# Designing a nanobody against NusB

The target was the transcription antitermination protein NusB from Planctomycetota.

Target sequence: MKIDRAARRCALQAMYQFDADEAADHEVVEETLEGSGAERSAQSTGFSLATKAWDAHERNDLEINQVSSEWPIRRQPMVDRNVIRLALYEIKEGVTPMKVAINEAVELAREFGGEKSPGFVNAVLDELAKLGGEDAAIPSESDS

Starting nanobody, numbered sequentially rather than by an antibody scheme: EVQLVESGGGLVQAGGSLRLSCVASGISYRLAAVAWYRQPPGNERDWVATIGPRGIKYADSVKGRFTVSRDNAKNTLYLQMNSLEPEDTATYYCWDPSRIIWGQGTLVTVSS

This is the structural model for those sequences.
């Protein structure tokens, strides 16, 4: 698995910029990742991951809003909602085991969010795991 | 722990100039890339300029009128705004993409 924590930091940094300005210039966003201190591979992986997670966000936001009805996406702090979007993307695409994605999301929230962000992110992703189990449990991959 | 504090906003007549400052404090970090954004009243936040490792980029709406500079000794970034227009009225924010932190903003009002 090539997605390490440094790549996830870069992904969050990029997703935040996409969220803040949907017309963001890709070259400008990539240049800000150079300032992060991450290795080039983490920057490239993180930027690619962010682009894919952002392309899926409208669809994935529907699921997030379903489990977080009192705090829908539009009311969530921007760090928190983009951490959740990234983790949900990783889980749904099967590129990261669910427990790993949730743990990494909590760590991102601890590093970049507010004091209550890790608990909020964890609670939402736990509920998404239950929803995914409800919707996805029957069509378990391979039935093997 | 790390804070970004903007200052220098105020009321200015169209055609006038203002210089905004963004001071990073709390942690002895080098600011590598920093951006200026603005939020006009009742509108969404708009990108203004970014200073990064390979140089400075500006939004088309401010090119030739705004200049970003930095003073590394003071850990301070500046936004020099010339030839101000009423459309430049907004709360101006600096932000550090690497740490994902915003300042509290400084209001610029450009009267006609």
């Amino acid at each position: 698995m090539k997605i390490d924590r440094a790549a996830r930091r870069c992904a969050l940094q990029a997703m935040y910029q996409f969220d803040a300005d949907e017309a963001a210039d890709h070259e400008v966003v990539e240049e800000t990742l150079e300032g992060s201190g991450a290795e080039r591979s983490a920057q490239s992986t993180g930027f690619s991951l962010a682009t894919k997670a952002w392309d899926a966000h409208e669809r994935n936001d529907l699921e997030i809003n379903q489990v977080s009805s009192e705090w829908p996406i539009r009311r969530q702090p921007m760090v928190d909602r983009n951490v959740i979007r990234l983790a949900l993307y990783e889980i749904k695409e099967g590129v990261t085991p669910m427990k790993v994605a949730i743990n990494e999301a909590v760590e991102l929230a601890r590093e970049f969010g507010g004091e209550k962000s890790p608990g909020f992110v964890n609670a939402v992703l736990d509920e998404l795991a239950k929803l995914g189990g409800e919707d996805a449990a029957i069509p378990s991959e391979s039935d093997s | 722990e790390v804070q970004l504090v903007e200052s220098g906003g105020g009321l200015v007549q169209a055609g006038g100039s203002l210089r905004l400052s963004c001071v990073a404090s709390g942690i002895s970090y080098r600011l590598a890339a920093v951006a200026w954004y603005r939020q006009p009243p009742g509108n969404e936040r708009d990108w203004v300029a970014t200073i990064g490792p390979r140089g400075i980029k500006y939004a088309d709406s401010v090119k030739g009128r705004f200049t970003v500079s930095r003073d590394n000794a003071k850990n301070t970034l500046y936004l020099q705004m010339n030839s101000l227009e009423p459309e430049d009225t907004a709360t101006y924010y600096c932000w550090d993409p690497s740490r994902i932190i915003w300042g509290q903003g400084t209001l610029v009002t450009v009267s006609s």

All structures and outcomes described here were predicted by computer, and none was measured.

## Trial 1: position 53

With arginine in place of Pro53 in CDR2, the nanobody looked like a worse predicted binder than the starting design. Proline had only grazed the target's Glu31, Glu34 and Gly35. Although those glutamates might seem to suit arginine, the variant had no reliable pose, and the starting design remained the current lead.

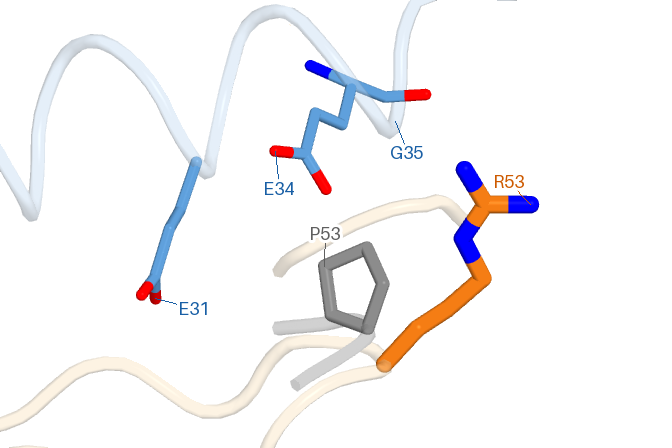
Arginine (orange) in place of Pro53 (gray), laid onto the earlier pose beside target Glu31, Glu34 and Gly35 (blue). Throughout, dashed lines are the polar contacts of just the one model drawn; only those that persist from model to model count as bonds in the text.

## Trial 2: positions 33, 52 and 98

With proline in place of Ala33, threonine in place of Gly52 and asparagine in place of Ser98, one mutation per CDR, predicted affinity rose far above the current lead's.

Pro33 kept alanine's contact with target Thr32 and reached target Gly35. Thr52 packed against and hydrogen-bonded to target Glu31, where glycine had lacked a steady partner. Asn98 retained a backbone hydrogen bond to the target's Gln13, added a bond to its Thr32 backbone and rested against its Ser36. Elsewhere, binder Tyr37 met target Asp21, while binder Ala32 left target Gly35.

The added hydrogen bonds plausibly helped, though no mutation could be credited alone. All three were carried forward.

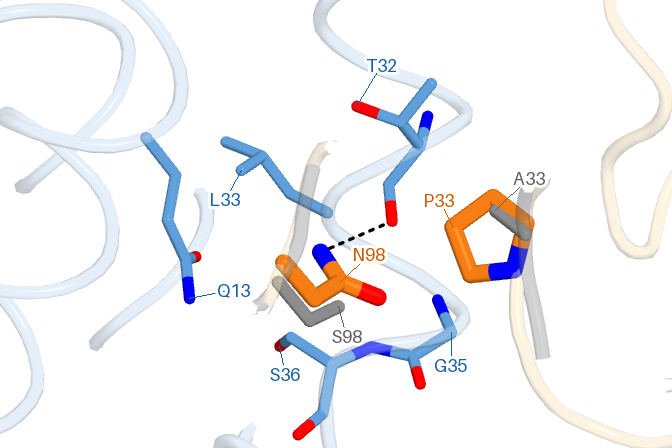
Asparagine in place of Ser98 and proline in place of Ala33, with target Gln13, Thr32, Gly35 and Ser36.

## Trial 3: position 57

Leucine in place of Lys57 in CDR2 pushed predicted binding sharply downward. Lysine had lain against target Val28 and formed a salt bridge with target Glu31, whereas the variant could not be placed with confidence. Leucine offered hydrocarbon without charge, so the missing salt bridge was a likely cause.

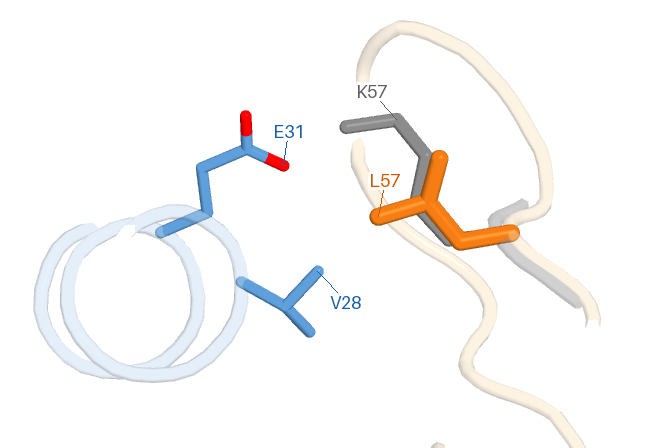
Leucine in place of Lys57, laid onto the earlier pose beside target Val28 and Glu31.

## Trial 4: positions 52, 97 and 99

With alanine in place of Thr52, valine in place of Pro97 and lysine in place of Arg99, predicted recognition of the target was much poorer than the current lead's. Alanine lacked the hydroxyl to bond with target Glu31, the pose shifted, and binder Lys57 lost its salt bridge to that glutamate. In CDR3, Val97 kept proline's contacts with target Gln17 and Thr32, and position 99 still only brushed target Phe112. That pointed toward position 52 without isolating it.

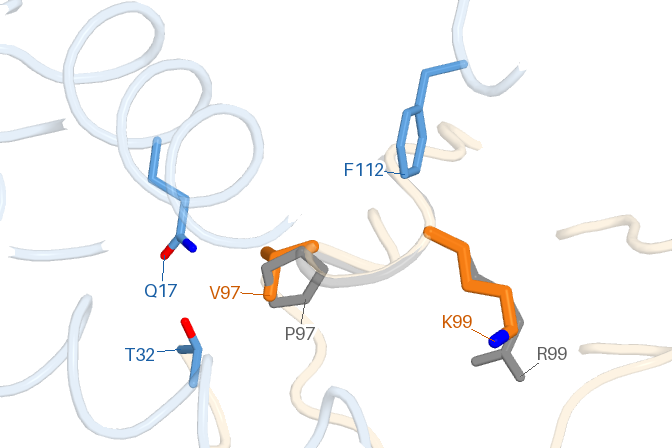
Valine in place of Pro97 and lysine in place of Arg99, with target Gln17, Thr32 and Phe112.

## Trial 5: positions 50, 97 and 100

Given asparagine in place of Thr50, glutamine in place of Pro97 and valine in place of Ile100, the binder was predicted to hold on far more loosely than the current lead. Thr50 had touched target Val28, Pro97 had met target Gln17 and Thr32, and Ile100 had nestled among target Leu12, Gln13, Tyr16 and Phe112. More polar or smaller side chains may have weakened this packing, but no dependable pose emerged to show it.

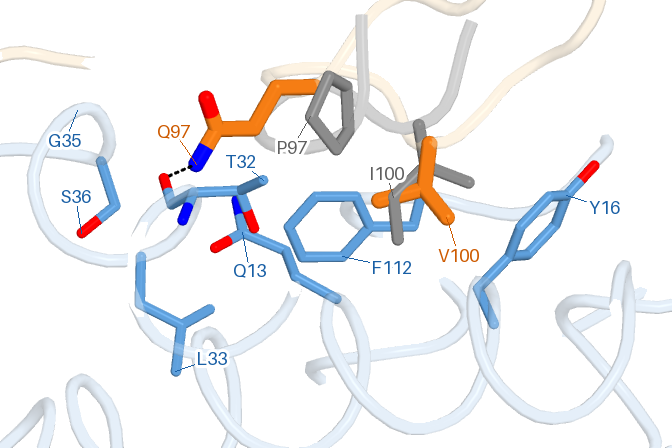
Valine in place of Ile100 and glutamine in place of Pro97, with target Gln13, Tyr16, Thr32 and Phe112.

## Trial 6: position 97

The variant with aspartate in place of Pro97 looked like a far worse binder than the current lead in the predictions. Its pose was uncertain. Proline's ring had packed against target Gln17 and Thr32, and putting a negative charge there, facing an already acidic surface, may have been costly.

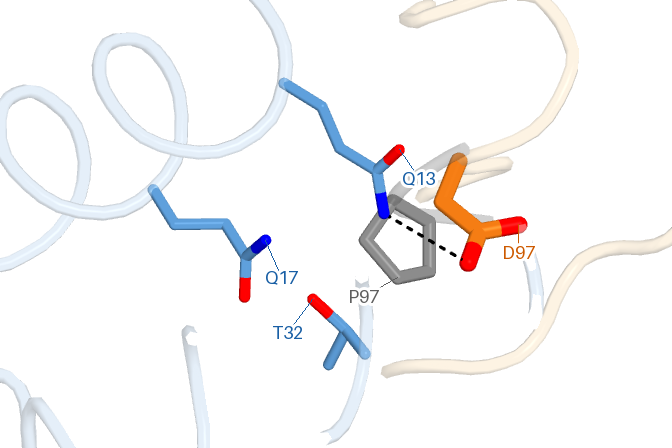
Aspartate in place of Pro97, with target Gln13, Gln17 and Thr32.

## Trial 7: positions 52 and 98

With isoleucine in place of Thr52 and lysine in place of Asn98, computed affinity sank far below the current lead's. No trustworthy pose was found. Isoleucine had no hydroxyl for target Glu31, and lysine was perhaps too long to copy asparagine's bond to the target's Thr32 backbone. Either could have been responsible.

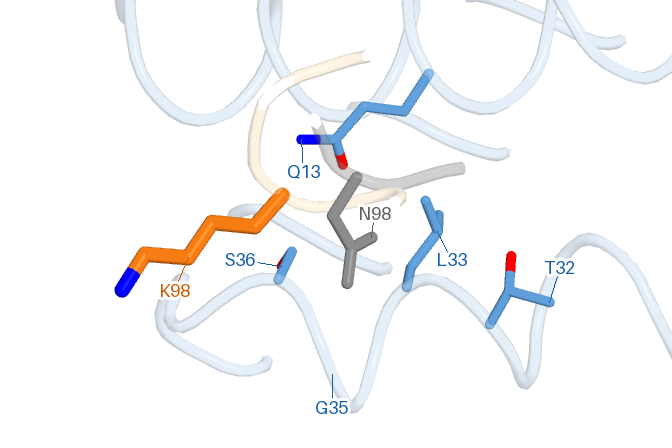
Lysine in place of Asn98, with target Gln13, Thr32 and Ser36.

## Trial 8: position 55

Arginine in place of Gly55 in CDR2 pushed predicted binding upward. Glycine had made no lasting contact, whereas arginine formed salt bridges with target Glu27 and Glu31 and lay against the latter. Binder Lys57 switched its salt bridge from target Glu31 to target Asp25. The basic side chains thus engaged more of the acidic patch, which probably explained the gain. This variant became the current lead.

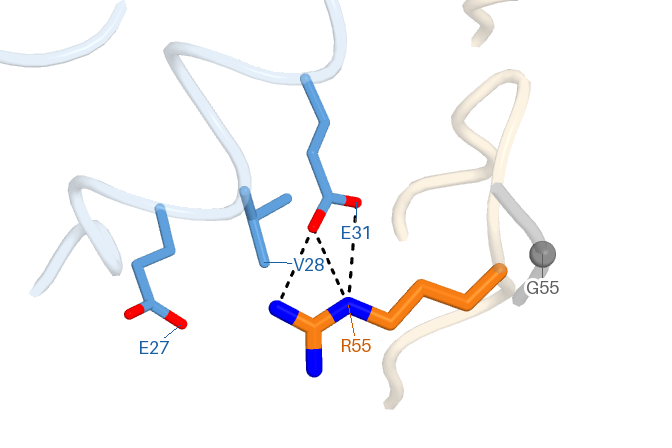
Arginine in place of Gly55, with target Glu27, Val28 and Glu31.

## Trial 9: position 98

With glycine in place of Asn98, modelled recognition of the target was much poorer. In the current lead, asparagine had hydrogen-bonded to the target's Gln13 and to its backbone at Thr32 and Ser36. Glycine merely skimmed target Gln13 and Phe112. Binder Pro53 and Pro97 also lost their respective contacts with target Glu34 and Gln17, suggesting that asparagine helped seat both loops.

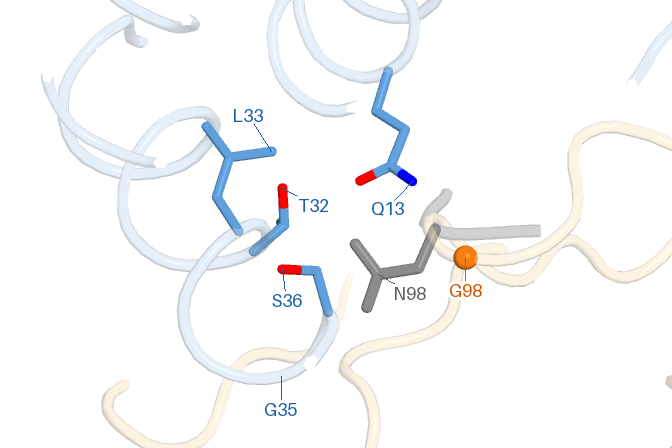
Glycine in place of Asn98, with target Gln13, Thr32 and Ser36.

## Trial 10: position 33

With serine in place of Pro33 in CDR1, the binder was expected to hold the target more tightly than the current lead did. Serine gave up target Gly35 but stayed against target Thr32 and hydrogen-bonded to its backbone, which proline could not do. Binder Ala32 regained target Gly35, and binder Thr52 reached target Thr32. Binder Asn98 traded its bond to the target's Ser36 backbone for another to target Gln13. The small polar residue apparently allowed a better fit, and it was kept.

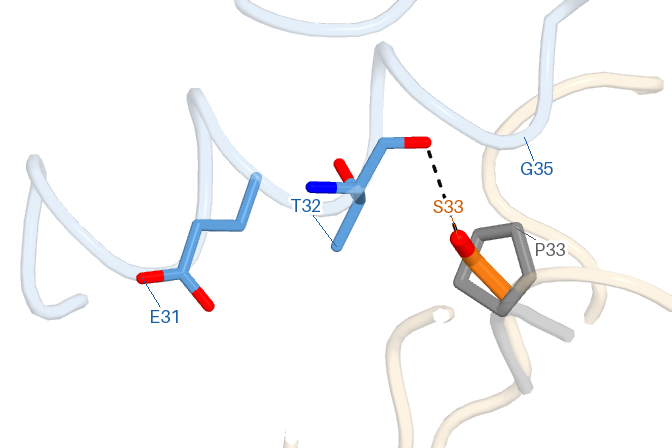
Serine in place of Pro33, with target Glu31, Thr32 and Gly35.

## Trial 11: positions 54 and 97

With asparagine in place of both Arg54 and Pro97, the variant looked like a worse predicted binder than the current lead. Arg54, despite sitting near the like-charged target Arg40, had packed against target Glu31 and Glu34 and formed a salt bridge with the latter. Asn54 managed only a hydrogen bond to that residue.

Asn97 touched the target's Gln13 and bonded to its Gln17 but left its Thr32. Binder Thr52 and Asn98 lost their respective bonds to target Glu31 and the target's Thr32 backbone. The new bonds seemingly did not repay these losses.

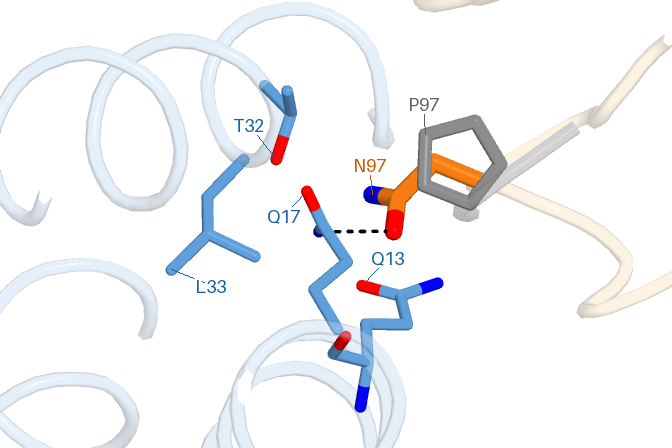
Asparagine in place of Pro97, with target Gln13, Gln17 and Thr32.

## Trial 12: positions 54, 99 and 100

With lysine in place of Arg54, tyrosine in place of Arg99 and phenylalanine in place of Ile100, predicted affinity fell far below the current lead's. Lys54 preserved the salt bridge to target Glu34, Tyr99 found no steady partner, and Phe100 added target Val79 to isoleucine's contacts. However, binder Asn98 lost the backbone-mediated bonds with target Gln13 and Thr32, while gaining one to the target's Gly35 backbone. Its bulkier neighbours may have displaced it.

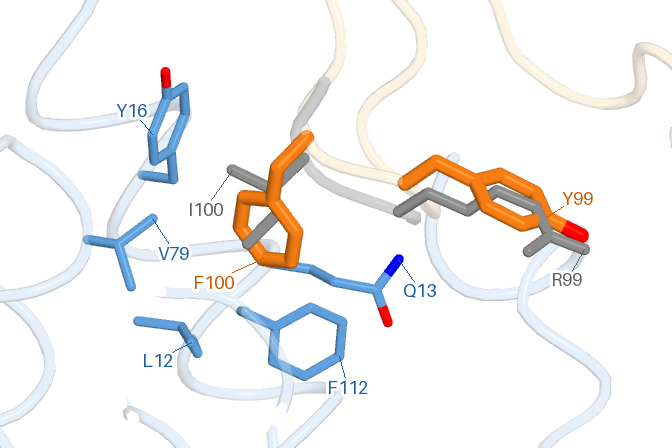
Phenylalanine in place of Ile100 and tyrosine in place of Arg99, with target Leu12, Tyr16, Val79 and Phe112.

## Trial 13: positions 95 and 97

Together, glutamate in place of Trp95 and histidine in place of Pro97 moved predicted binding upward. Tryptophan had packed against target Tyr16 and Gln17, while glutamate hardly reached the tyrosine. Histidine preserved proline's contacts with target Gln17 and Thr32. In the binder's framework, Tyr37 gained target Ala20 and Trp47 gained target Asp21, though binder Ala32 lost target Gly35.

Removing the bulky tryptophan may have let the framework settle closer, but the contacts did not clearly explain the gain. Both CDR3 mutations joined the current lead.

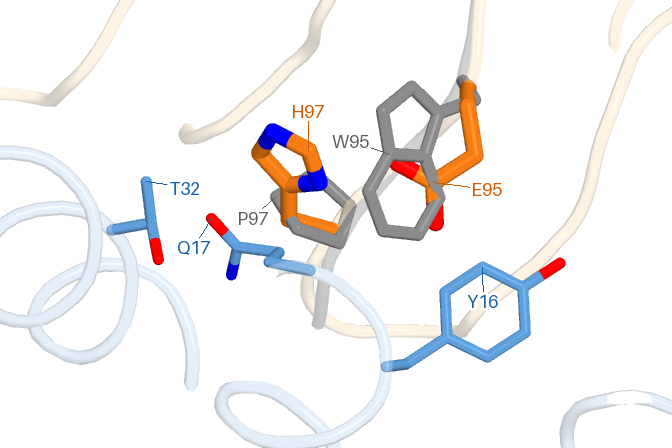
Histidine in place of Pro97 and glutamate in place of Trp95, with target Tyr16, Gln17 and Thr32.

## Trial 14: position 98

With tryptophan in place of Asn98, predicted recognition was far poorer than the current lead's. Asparagine had bonded to the target's Gln13 and Thr32 backbone while fitting against its Gly35 and Ser36. The variant had no convincing pose, probably because the large ring could neither fit there nor reproduce those bonds.

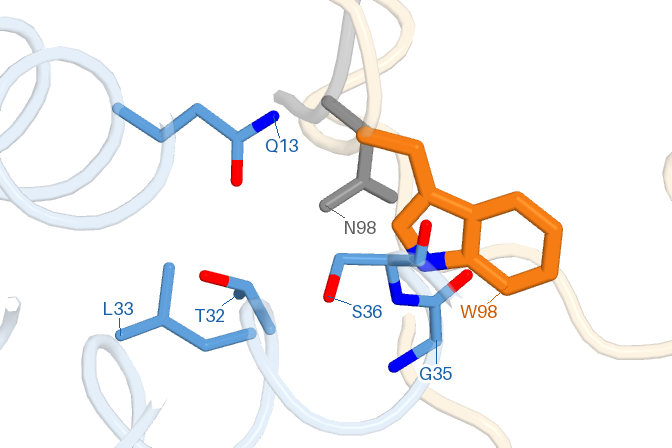
Tryptophan in place of Asn98, with target Gln13, Thr32, Gly35 and Ser36.

## Trial 15: positions 55 and 98

With lysine in place of Arg55 and glutamate in place of Asn98, the binder's modelled grip was much looser than the current lead's. Lysine kept the salt bridges to target Glu27 and Glu31. Glu98 retained the backbone bond to target Gln13, but its side chain could not donate hydrogen bonds, and asparagine's other bonds disappeared. Binder Pro53 and Arg54 also stopped packing against target Glu34, although Arg54 gained a salt bridge to target Glu31. Position 98 seemed the likelier cause.

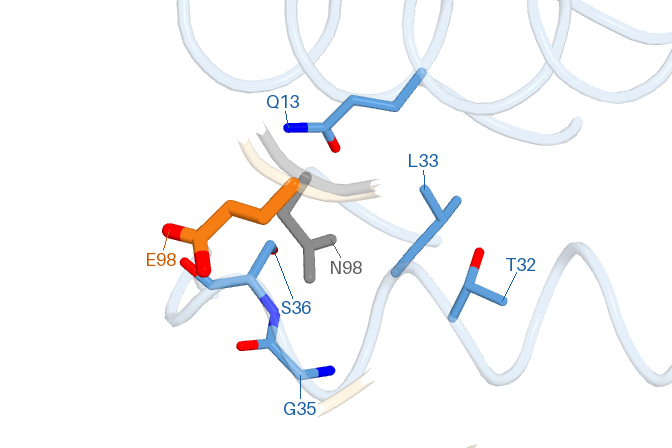
Glutamate in place of Asn98, with target Gln13, Thr32 and Ser36.

## Trial 16: position 95

Aspartate in place of Glu95 gave what looked like a far worse predicted binder than the current lead. Both acids only brushed target Tyr16, so local contacts did not explain the drop. Farther away, binder Pro53 and Arg54 lost their packing against target Glu34. Gains elsewhere, including salt bridges from binder Glu44 to target Arg81 and from binder Arg54 to target Glu31, apparently did not compensate.

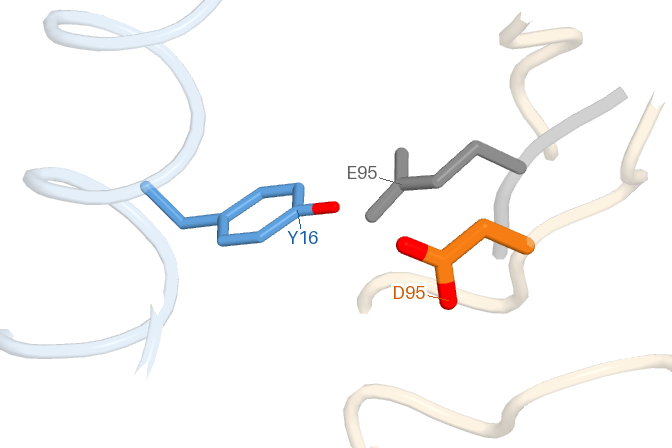
Aspartate in place of Glu95, with target Tyr16.

## Trial 17: positions 50 and 55

With serine in place of Thr50 and phenylalanine in place of Arg55, computed affinity dropped far below the current lead's. Serine, lacking threonine's methyl group, scarcely reached target Val28. Phenylalanine lay against target Val28 and Glu31 but forfeited arginine's salt bridges, and binder Pro53 left target Glu34. Aromatic packing seemed a poor substitute for charge, though serine may have shared the blame.

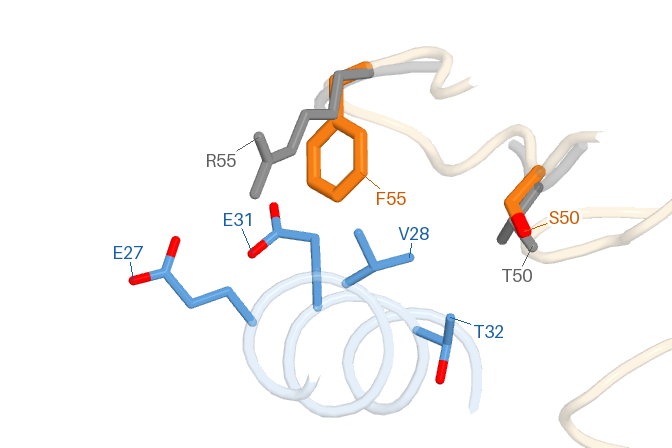
Phenylalanine in place of Arg55 and serine in place of Thr50, with target Glu27, Val28 and Glu31.

## Trial 18: positions 33, 55 and 57

Threonine in place of Ser33, proline in place of Arg55 and leucine in place of Lys57 drove predicted binding steeply downward. The variant could not be positioned reliably. Threonine still offered a hydroxyl for the target's Thr32 backbone, but the other mutations removed the charges that had paired with target Asp25, Glu27 and Glu31, probably the greater loss.

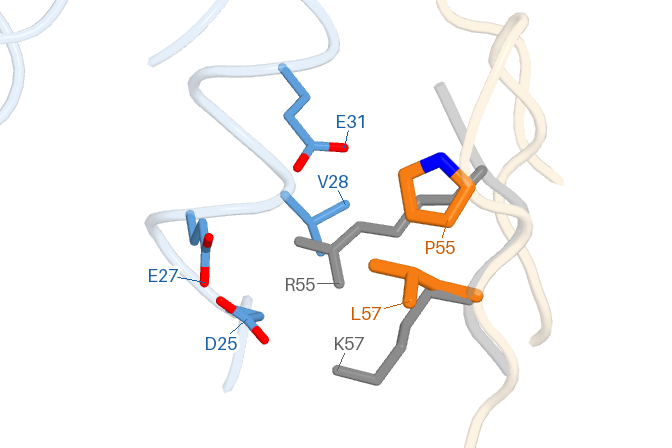
Proline in place of Arg55 and leucine in place of Lys57, laid onto the earlier pose beside target Asp25, Glu27, Val28 and Glu31.

## The resulting design

The best design came from trial 13 and was predicted to bind far better than the starting nanobody. It carried the new residues Ser33, Thr52, Arg55, Glu95, His97 and Asn98.

Final sequence: EVQLVESGGGLVQAGGSLRLSCVASGISYRLASVAWYRQPPGNERDWVATITPRRIKYADSVKGRFTVSRDNAKNTLYLQMNSLEPEDTATYYCEDHNRIIWGQGTLVTVSS

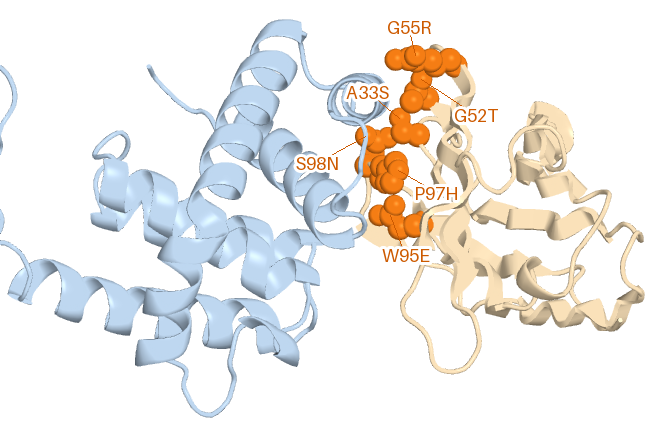
The final complex, with NusB pale blue, the nanobody pale orange and side chains that differ from the start as orange spheres.

## What NusB wanted from a binder

The predictions favored a basic CDR2, with Arg54, Arg55 and Lys57 facing the target's Asp25, Glu27, Glu31 and Glu34. They also favored compact hydrogen-bond donors: binder Ser33 and Asn98 at the target's Thr32 backbone, with Asn98 also reaching target Gln13, and binder Thr52 at target Glu31.

Packing came from binder Thr50 on target Val28, binder His97 on target Gln17 and Thr32, and binder Ile100 and Trp102 around target Tyr16. His97 was favored together with Glu95, and Trp102 was never varied.

The predictions argued against glycine or tryptophan at binder position 98, leucine at 57, aspartate at 95 or 97, and arginine at 53, where nearby acids were not enough to reward a positive charge. Combinations that removed the hydroxyl at 52 or the charge at 55 also fared badly. Overall, they favored preserving the hydrogen bonds and salt bridges over trading them for more hydrophobic contact.